# Designing a minibinder against an Acinetobacter tetratricopeptide repeat protein

The target was a tetratricopeptide repeat protein from Acinetobacter, possibly a single domain of it. Its site was mostly helical, with aromatic and aliphatic side chains bordered by polar residues and loops.

Target sequence: MFKIHNLFDKFHLLVSDDQLPIQSTEAMDEFLEAQHYQDLLQQHPEQTLEYNYQRNALWNYLSAASRGYPEAQYQLALCYLHGQLGLKQDITQAKKWLELAASHGHLSAQQVLDHQFQQSYFS

Starting binder, 64 residues in three helices: SKKKILEALKEFVEAAKEDGEDVNDFFEGIMLAFTQFPESDKEFRRAFDKAFDAFYQIIRKKNQ

Modelled complex:
């Protein structure tokens, strides 16, 4: 019986041979798009729109964060830290993204690491 | 190898629907793979969007 983890490992091998793209214009546009959907969530708390706005915000944050955009990495970390956009709270994932954002010079991410995790001194 | 990636993605989505396992960690892999392709390739964009939607549905049902 195939487990989804085995398929994910096979899929990852197919993709990991490619160069990582660094495309700052796409990342900023995706970040702004994610911010837009989060603003819509605050303006229109209707349950029928909530799913689509949350789904679209998460997609855009994940894409921008994967491209290395530090503000998107920080916002994604907050989503994991607080269980936002349909995510379950995941402190391990939050710390990972905070460390990436801080490594790119994101000051608020470093402050959260210092205050909440107390392990950033060894990075 | 474009064709192989699309086939693997389809199998991945189908396995996710059958297993019903916790799939929170797989969003990063999907998005990392997506970012490695040119934005103008609409076939890949649609395939990754469809895969993301399938996984997002699974975690939303599990987190209710």
């Amino acid at each position: 019986m195939f487990k989804i983890h085995n398929l994910f490992d096979k899929f990852h091998l197919l993709v990991s041979d490619d160069q990582l793209p660094i495309q700052s214009t796409e990342a900023m546009d995706e970040f702004l798009e994610a911010q837009h959907y989060q603003d819509l969530l605050q303006q229109h708390p209707e349950q029928t729109l909530e799913y689509n706005y949350q789904r679209n915000a998460l997609w855009n944050y994940l894409s921008a964060a994967s491209r290395g955009y530090p503000e998107a990495q920080y916002q994604l970390a907050l989503c994991y830290l607080h269980g936002q956009l349909g995510l379950k709270q995941d402190i391990t994932q939050a710390k990972k993204w905070l460390e990436l954002a801080a490594s790119h010079g994101h000051l608020s991410a470093q402050q959260v690491l210092d205050h909440q995790f107390q392990q950033s001194y060894f990075s | 190898s474009k064709k192989k990636i699309l086939e693997a993605l389809k199998e991945f989505v189908e396995a996710a629907k059958e297993d019903g396992e916790d799939v929170n960690d797989f969003f990063e892999g999907i998005m990392l793979a997506f970012t490695q392709f040119p934005e103008s390739d609409k076939e890949f964009r649609r395939a990754f969007d469809k895969a993301f939607d399938a996984f997002y549905q699974i975690i939303r049902k599990k987190n209710q």

All structures and binding effects here were computed, and none was tested experimentally.

## 1. A33F

The first design modeled A33F, which appeared to impair binding. In helix 2, the binder's alanine had fitted against target F11 and V15, whereas phenylalanine kept only F11. Binder F26 also lost target H5 and F8, suggesting that the ring was too bulky here.

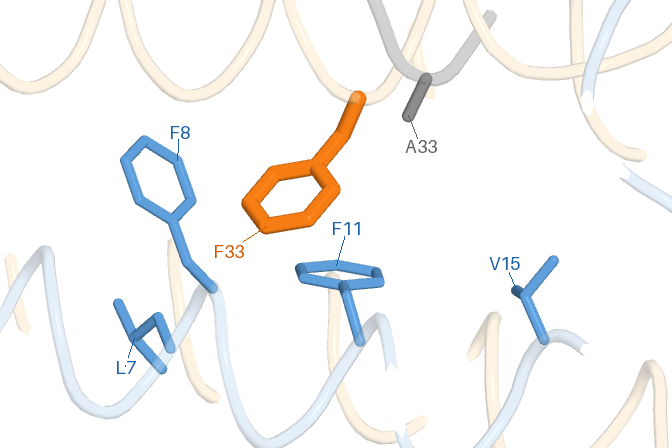
A33F near target L7, F8, F11 and V15, with the old side chain gray, the new one orange and target residues blue. The close-ups each come from a single predicted structure, whose polar contacts are dashed; only those that persist from model to model count as bonds in the text.

## 2. M31L

After M31L, the binder was predicted to bind more loosely. Methionine had stretched from helix 2 across target W59, L62 and S63, but leucine reached only L62. Both are hydrophobic, so the longer, unbranched shape probably mattered.

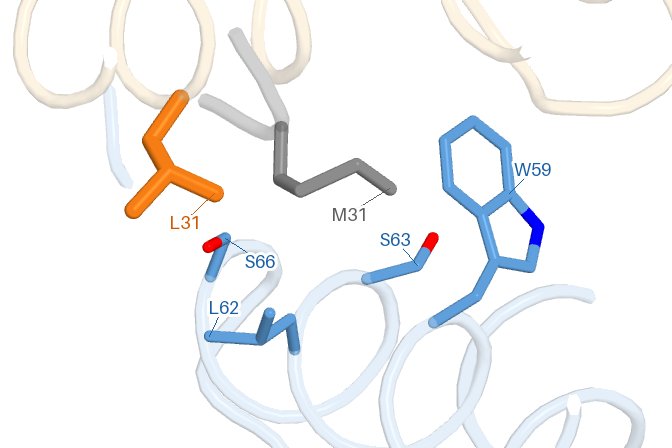
M31L with target W59, L62, S63 and S66.

## 3. D25T

With D25T, predicted binding went down. The helix 2 aspartate had only grazed target Q93, and threonine found no lasting partner. Binder F12 and F26 lost target I4 and H5, respectively, but the local contacts offered no clear explanation.

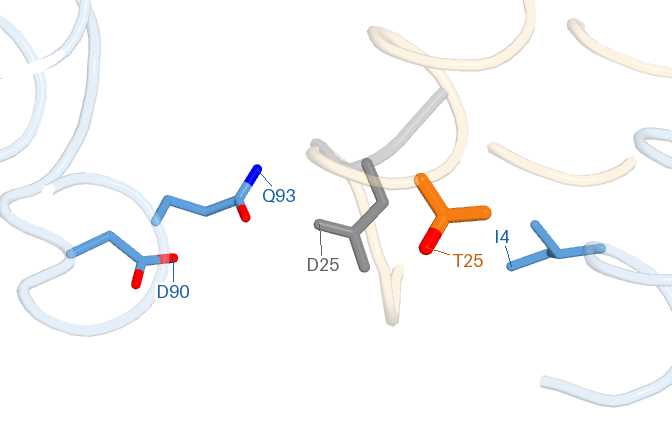
D25T near target I4, D90 and Q93.

## 4. E7Q/F34H/Q36K

Against the current lead, still the starting binder, E7Q/F34H/Q36K was computed to be stronger. In helix 2, histidine preserved phenylalanine's contact with target W59 and added a hydrogen bond to S63. Binder Q36 had merely brushed target V15, whereas lysine hydrogen-bonded to that backbone, lay against L20 and I22, and formed a backbone hydrogen bond with Q23.

Binder position 7 had no steady contact in either form. The new hydrogen bonds plausibly helped, though no mutation was isolated. All three were carried forward in the new lead.

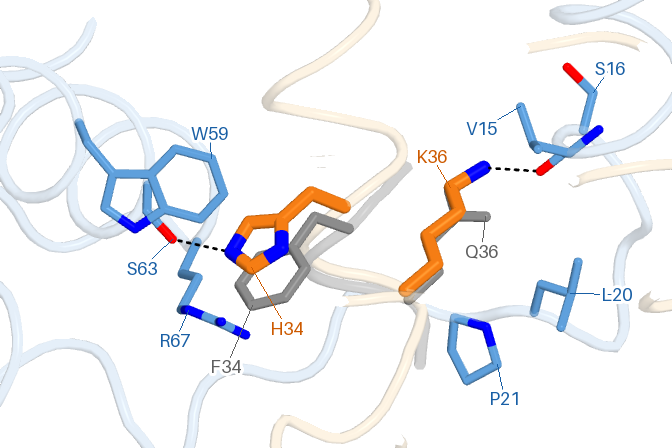
Q36K and F34H with target V15, L20, W59, S63 and R67.

## 5. F12I/M31A/F37L

Modeling F12I/M31A/F37L suggested impaired binding. In binder helix 1, I12 kept target L7 and F8 but exchanged I4 for F11. Binder A31 lost target S63, and loop residue L37 kept V15 but lost L20. Three smaller side chains probably covered the surface less well.

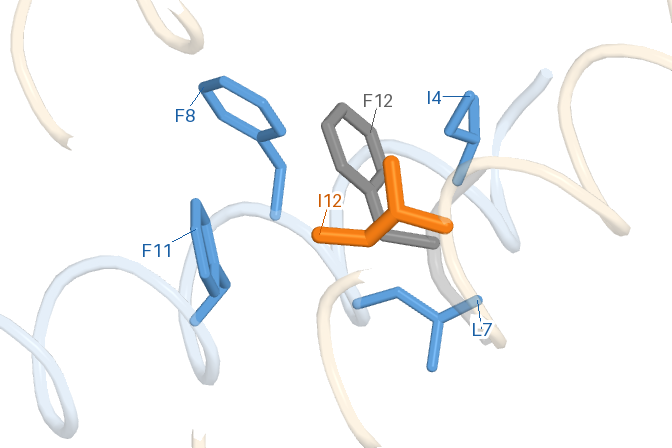
F12I with target I4, L7, F8 and F11.

## 6. E11S/M31R/A33R

After E11S/M31R/A33R, the binder was predicted to bind far more loosely, and its modeled pose shifted. Binder position 11 traded a salt bridge with target K10 for contact with L7. Binder R31 left target W59, L62 and S63 for S66, while R33 lost F11 and V15. The arginines probably suited these largely nonpolar patches poorly.

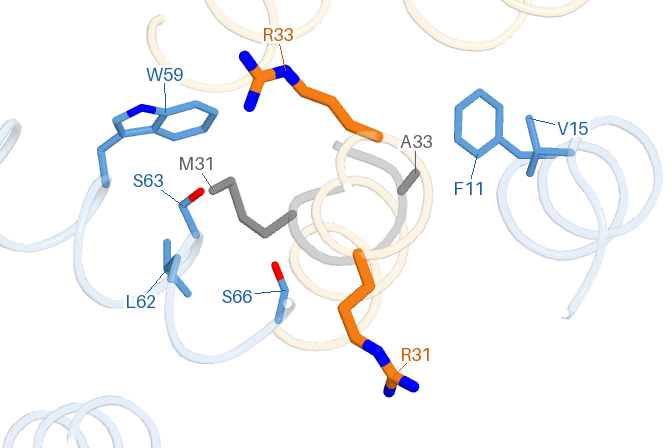
M31R and A33R near target F11, V15, W59, L62 and S66.

## 7. F48R

F48R lowered predicted binding. The helix 3 phenylalanine had rested on target F11, whereas arginine lay against W59. Binder F26 also lost target I4 and H5. The new contact apparently could not replace the aromatic packing.

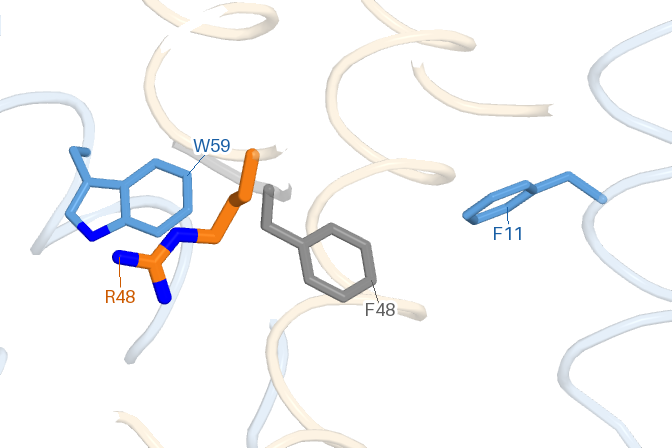
F48R with target F11 and W59.

## 8. K36I/Y56M/R60W

Compared with the current lead, K36I/Y56M/R60W was much weaker in the model. Binder I36 contacted target F11 and V15, abandoning lysine's hydrogen bonds and the loop at L20 and I22. In helix 3, M56 retained tyrosine's packing partners but lost its bonds to the backbone of target R55 and L85. Binder W60 touched target Q54 without arginine's hydrogen bond. The combined loss of polar anchors may have been responsible.

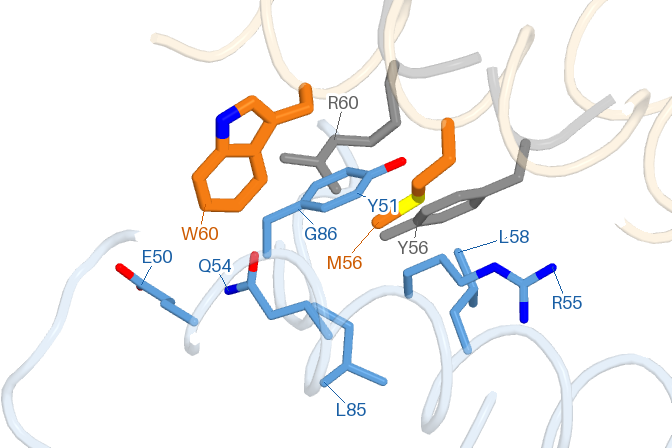
Y56M and R60W with target Y51, Q54, R55, L58 and L85.

## 9. M31D

This design modeled M31D, which appeared to impair binding severely. Aspartate kept target L62 and hydrogen-bonded to S66, but gave up W59 and S63. A short, charged side chain was probably costly to bury where methionine had been.

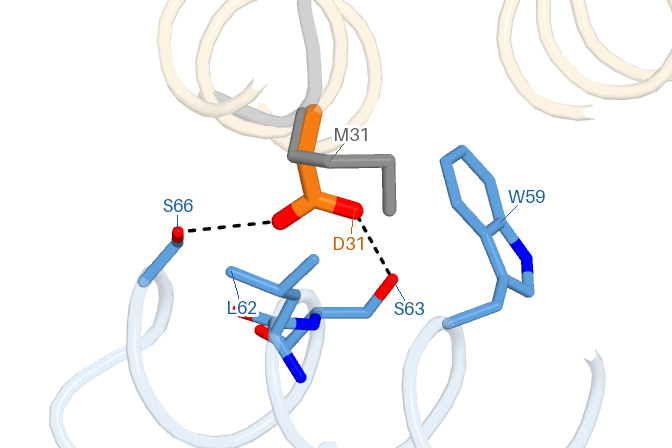
M31D with target W59, L62, S63 and S66.

## 10. F12P/F26L/E39R

After F12P/F26L/E39R, the binder was expected to bind far more loosely. Binder F12 and F26 had together covered target I4, H5, L7 and F8, but proline only skimmed L7 and leucine made no stable contact. Proline may also have distorted helix 1. In the binder's loop, R39 replaced a salt bridge to target R67 with one to E30, which apparently could not compensate.

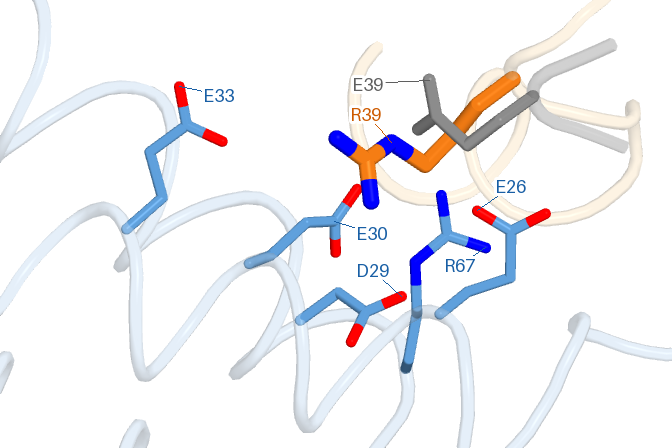
E39R near target E26, E30 and R67.

## 11. A8E/E39I/F52K

With A8E/E39I/F52K, predicted binding fell sharply, and the model could not place the binder reliably. Previously, binder A8 had touched target F11, E39 had paired with R67, and F52 had sat against R55, L58 and W59. Adding charge at two packing positions while removing a salt bridge was a plausible cause, but the new contacts were unknown.

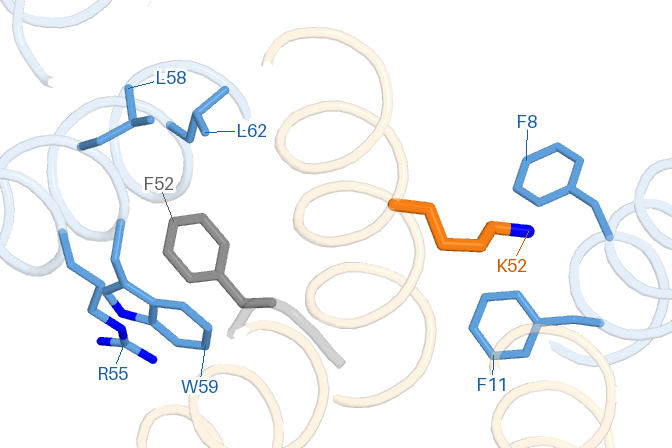
F52K, laid onto the earlier design's pose, near target R55, L58, W59 and L62.

## 12. N24Q

Set against the current lead, N24Q was predicted to be stronger. Early in helix 2, asparagine had made only glancing contact with target D90. Glutamine, one methylene longer, nestled against Y80, L87 and K88 and hydrogen-bonded to the K88 backbone.

Binder F27 exchanged target L58 for L87, and binder H34 gained a hydrogen bond to R67. These gains seemingly outweighed the loss of binder E28's hydrogen bonds to target Y80 and W97. This design became the lead.

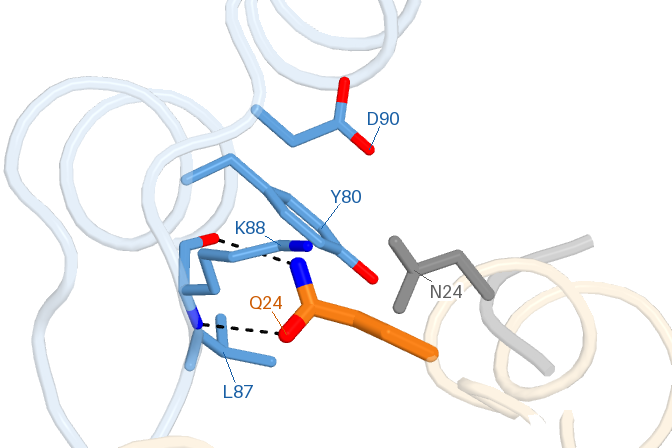
N24Q with target Y80, L87, K88 and D90.

## 13. F27Y

In the model, F27Y appeared to impair binding. Both rings sat between helix 2 and target L62 and L87, though binder I59 now lost L87. The contacts explained little, but the added hydroxyl may have been unwelcome among leucines.

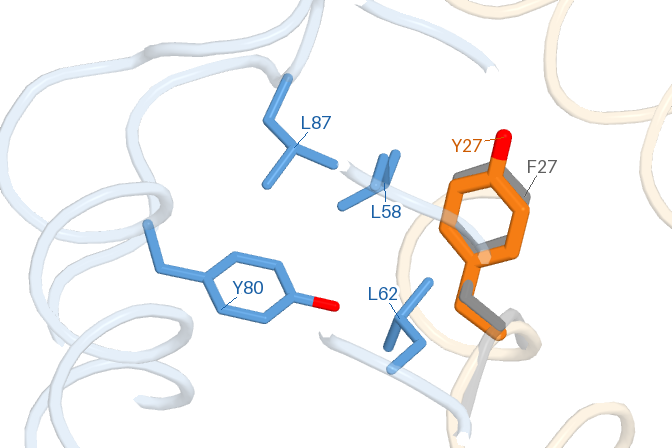
F27Y near target L58, L62, Y80 and L87.

## 14. V23M/K36F/N63Y

After V23M/K36F/N63Y, the binder was predicted to bind more loosely. Its loop residue M23 reached target I4 and H5, where valine had hardly touched I4. Binder F36 still lay against target L20 and I22, and Y63 against K88, but their predecessors' hydrogen bonds to the V15 and G86 backbones disappeared. Extra nonpolar surface seemed a poor exchange for those bonds.

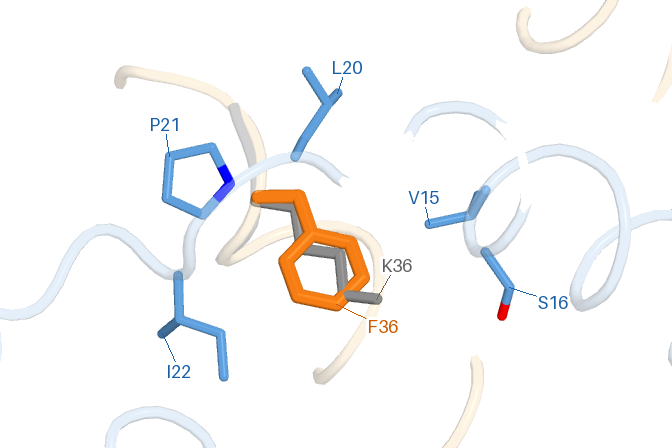
K36F with target V15, L20, P21 and I22.

## 15. R60I

With R60I, predicted binding stayed about the same. Isoleucine maintained helix 3's contact with target Y51 and G86 but lost the hydrogen bond to Q54. Binder Y56 also lost its bond to the backbone of target R55. Neither bond seemed essential, and the current lead kept arginine.

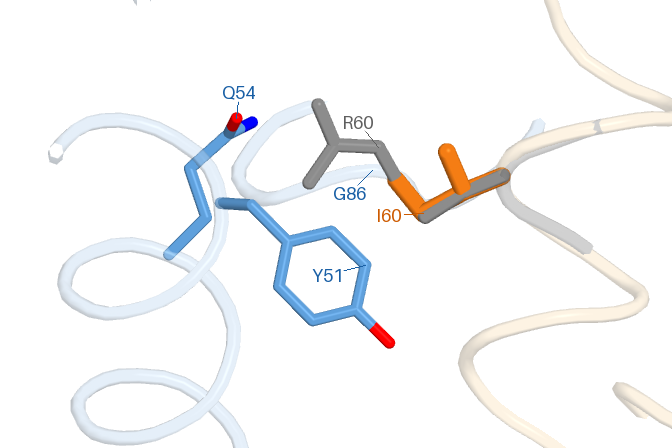
R60I with target Y51, Q54 and G86.

## 16. P38Y

Relative to the current lead, P38Y was computed to be far weaker. The loop proline had scarcely touched target Q23, while tyrosine reached W59. In helix 1, binder L9 lost target F11, and F12 lost I4 and L7. Proline may have held the loop in a shape that supported the wider interface.

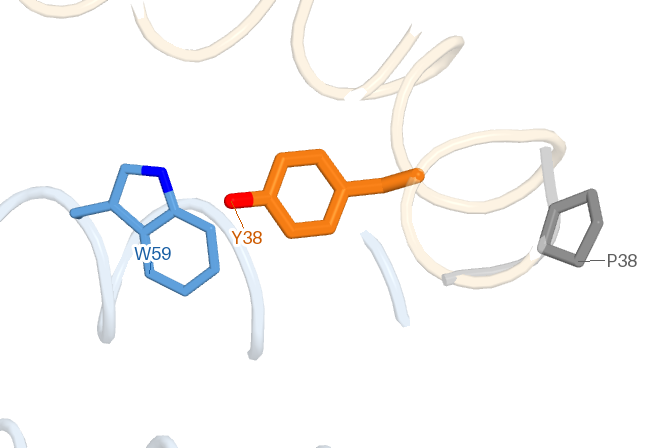
P38Y with target W59, the old binder laid onto the new pose.

## What the predictions favor

The best design came from step 12 and carried E7Q/N24Q/F34H/Q36K. It was predicted to bind far better than the starting binder, with a confidently modeled interface.

Final sequence: SKKKILQALKEFVEAAKEDGEDVQDFFEGIMLAHTKFPESDKEFRRAFDKAFDAFYQIIRKKNQ

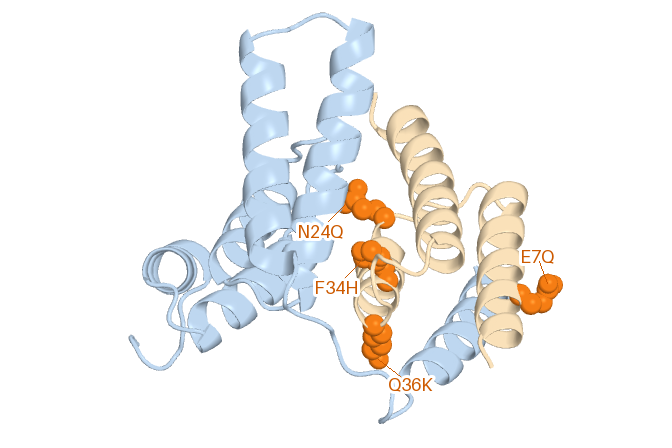
The final complex, with the target pale blue, the binder pale orange and the side chains changed from the start as orange spheres.

The predictions favored a closely fitted hydrophobic core. Binder F12, F26 and F48 covered the target's first helix, with a small alanine at binder position 33 beside target F11 and V15. Flexible M31 and aromatic F27 and F52 covered the patch around target W59 and L62. The evidence for binder positions 12, 26 and 52 came only from combined mutations.

At the edges, the models favored side chains that could both pack and hydrogen-bond. The clearest was binder Q24 at target K88. Binder H34 at target S63 and R67, K36 at V15, Y56 at L85 and N63 at G86 fitted that pattern, though none was tested alone. Binder position 60 tolerated isoleucine as well as arginine.

The changes to avoid, by these predictions, were charge in the core, a shorter side chain at binder position 31, bulk at 33 and a hydroxyl at 27. Binder D25 and P38 were also best retained, despite how little they touched the target.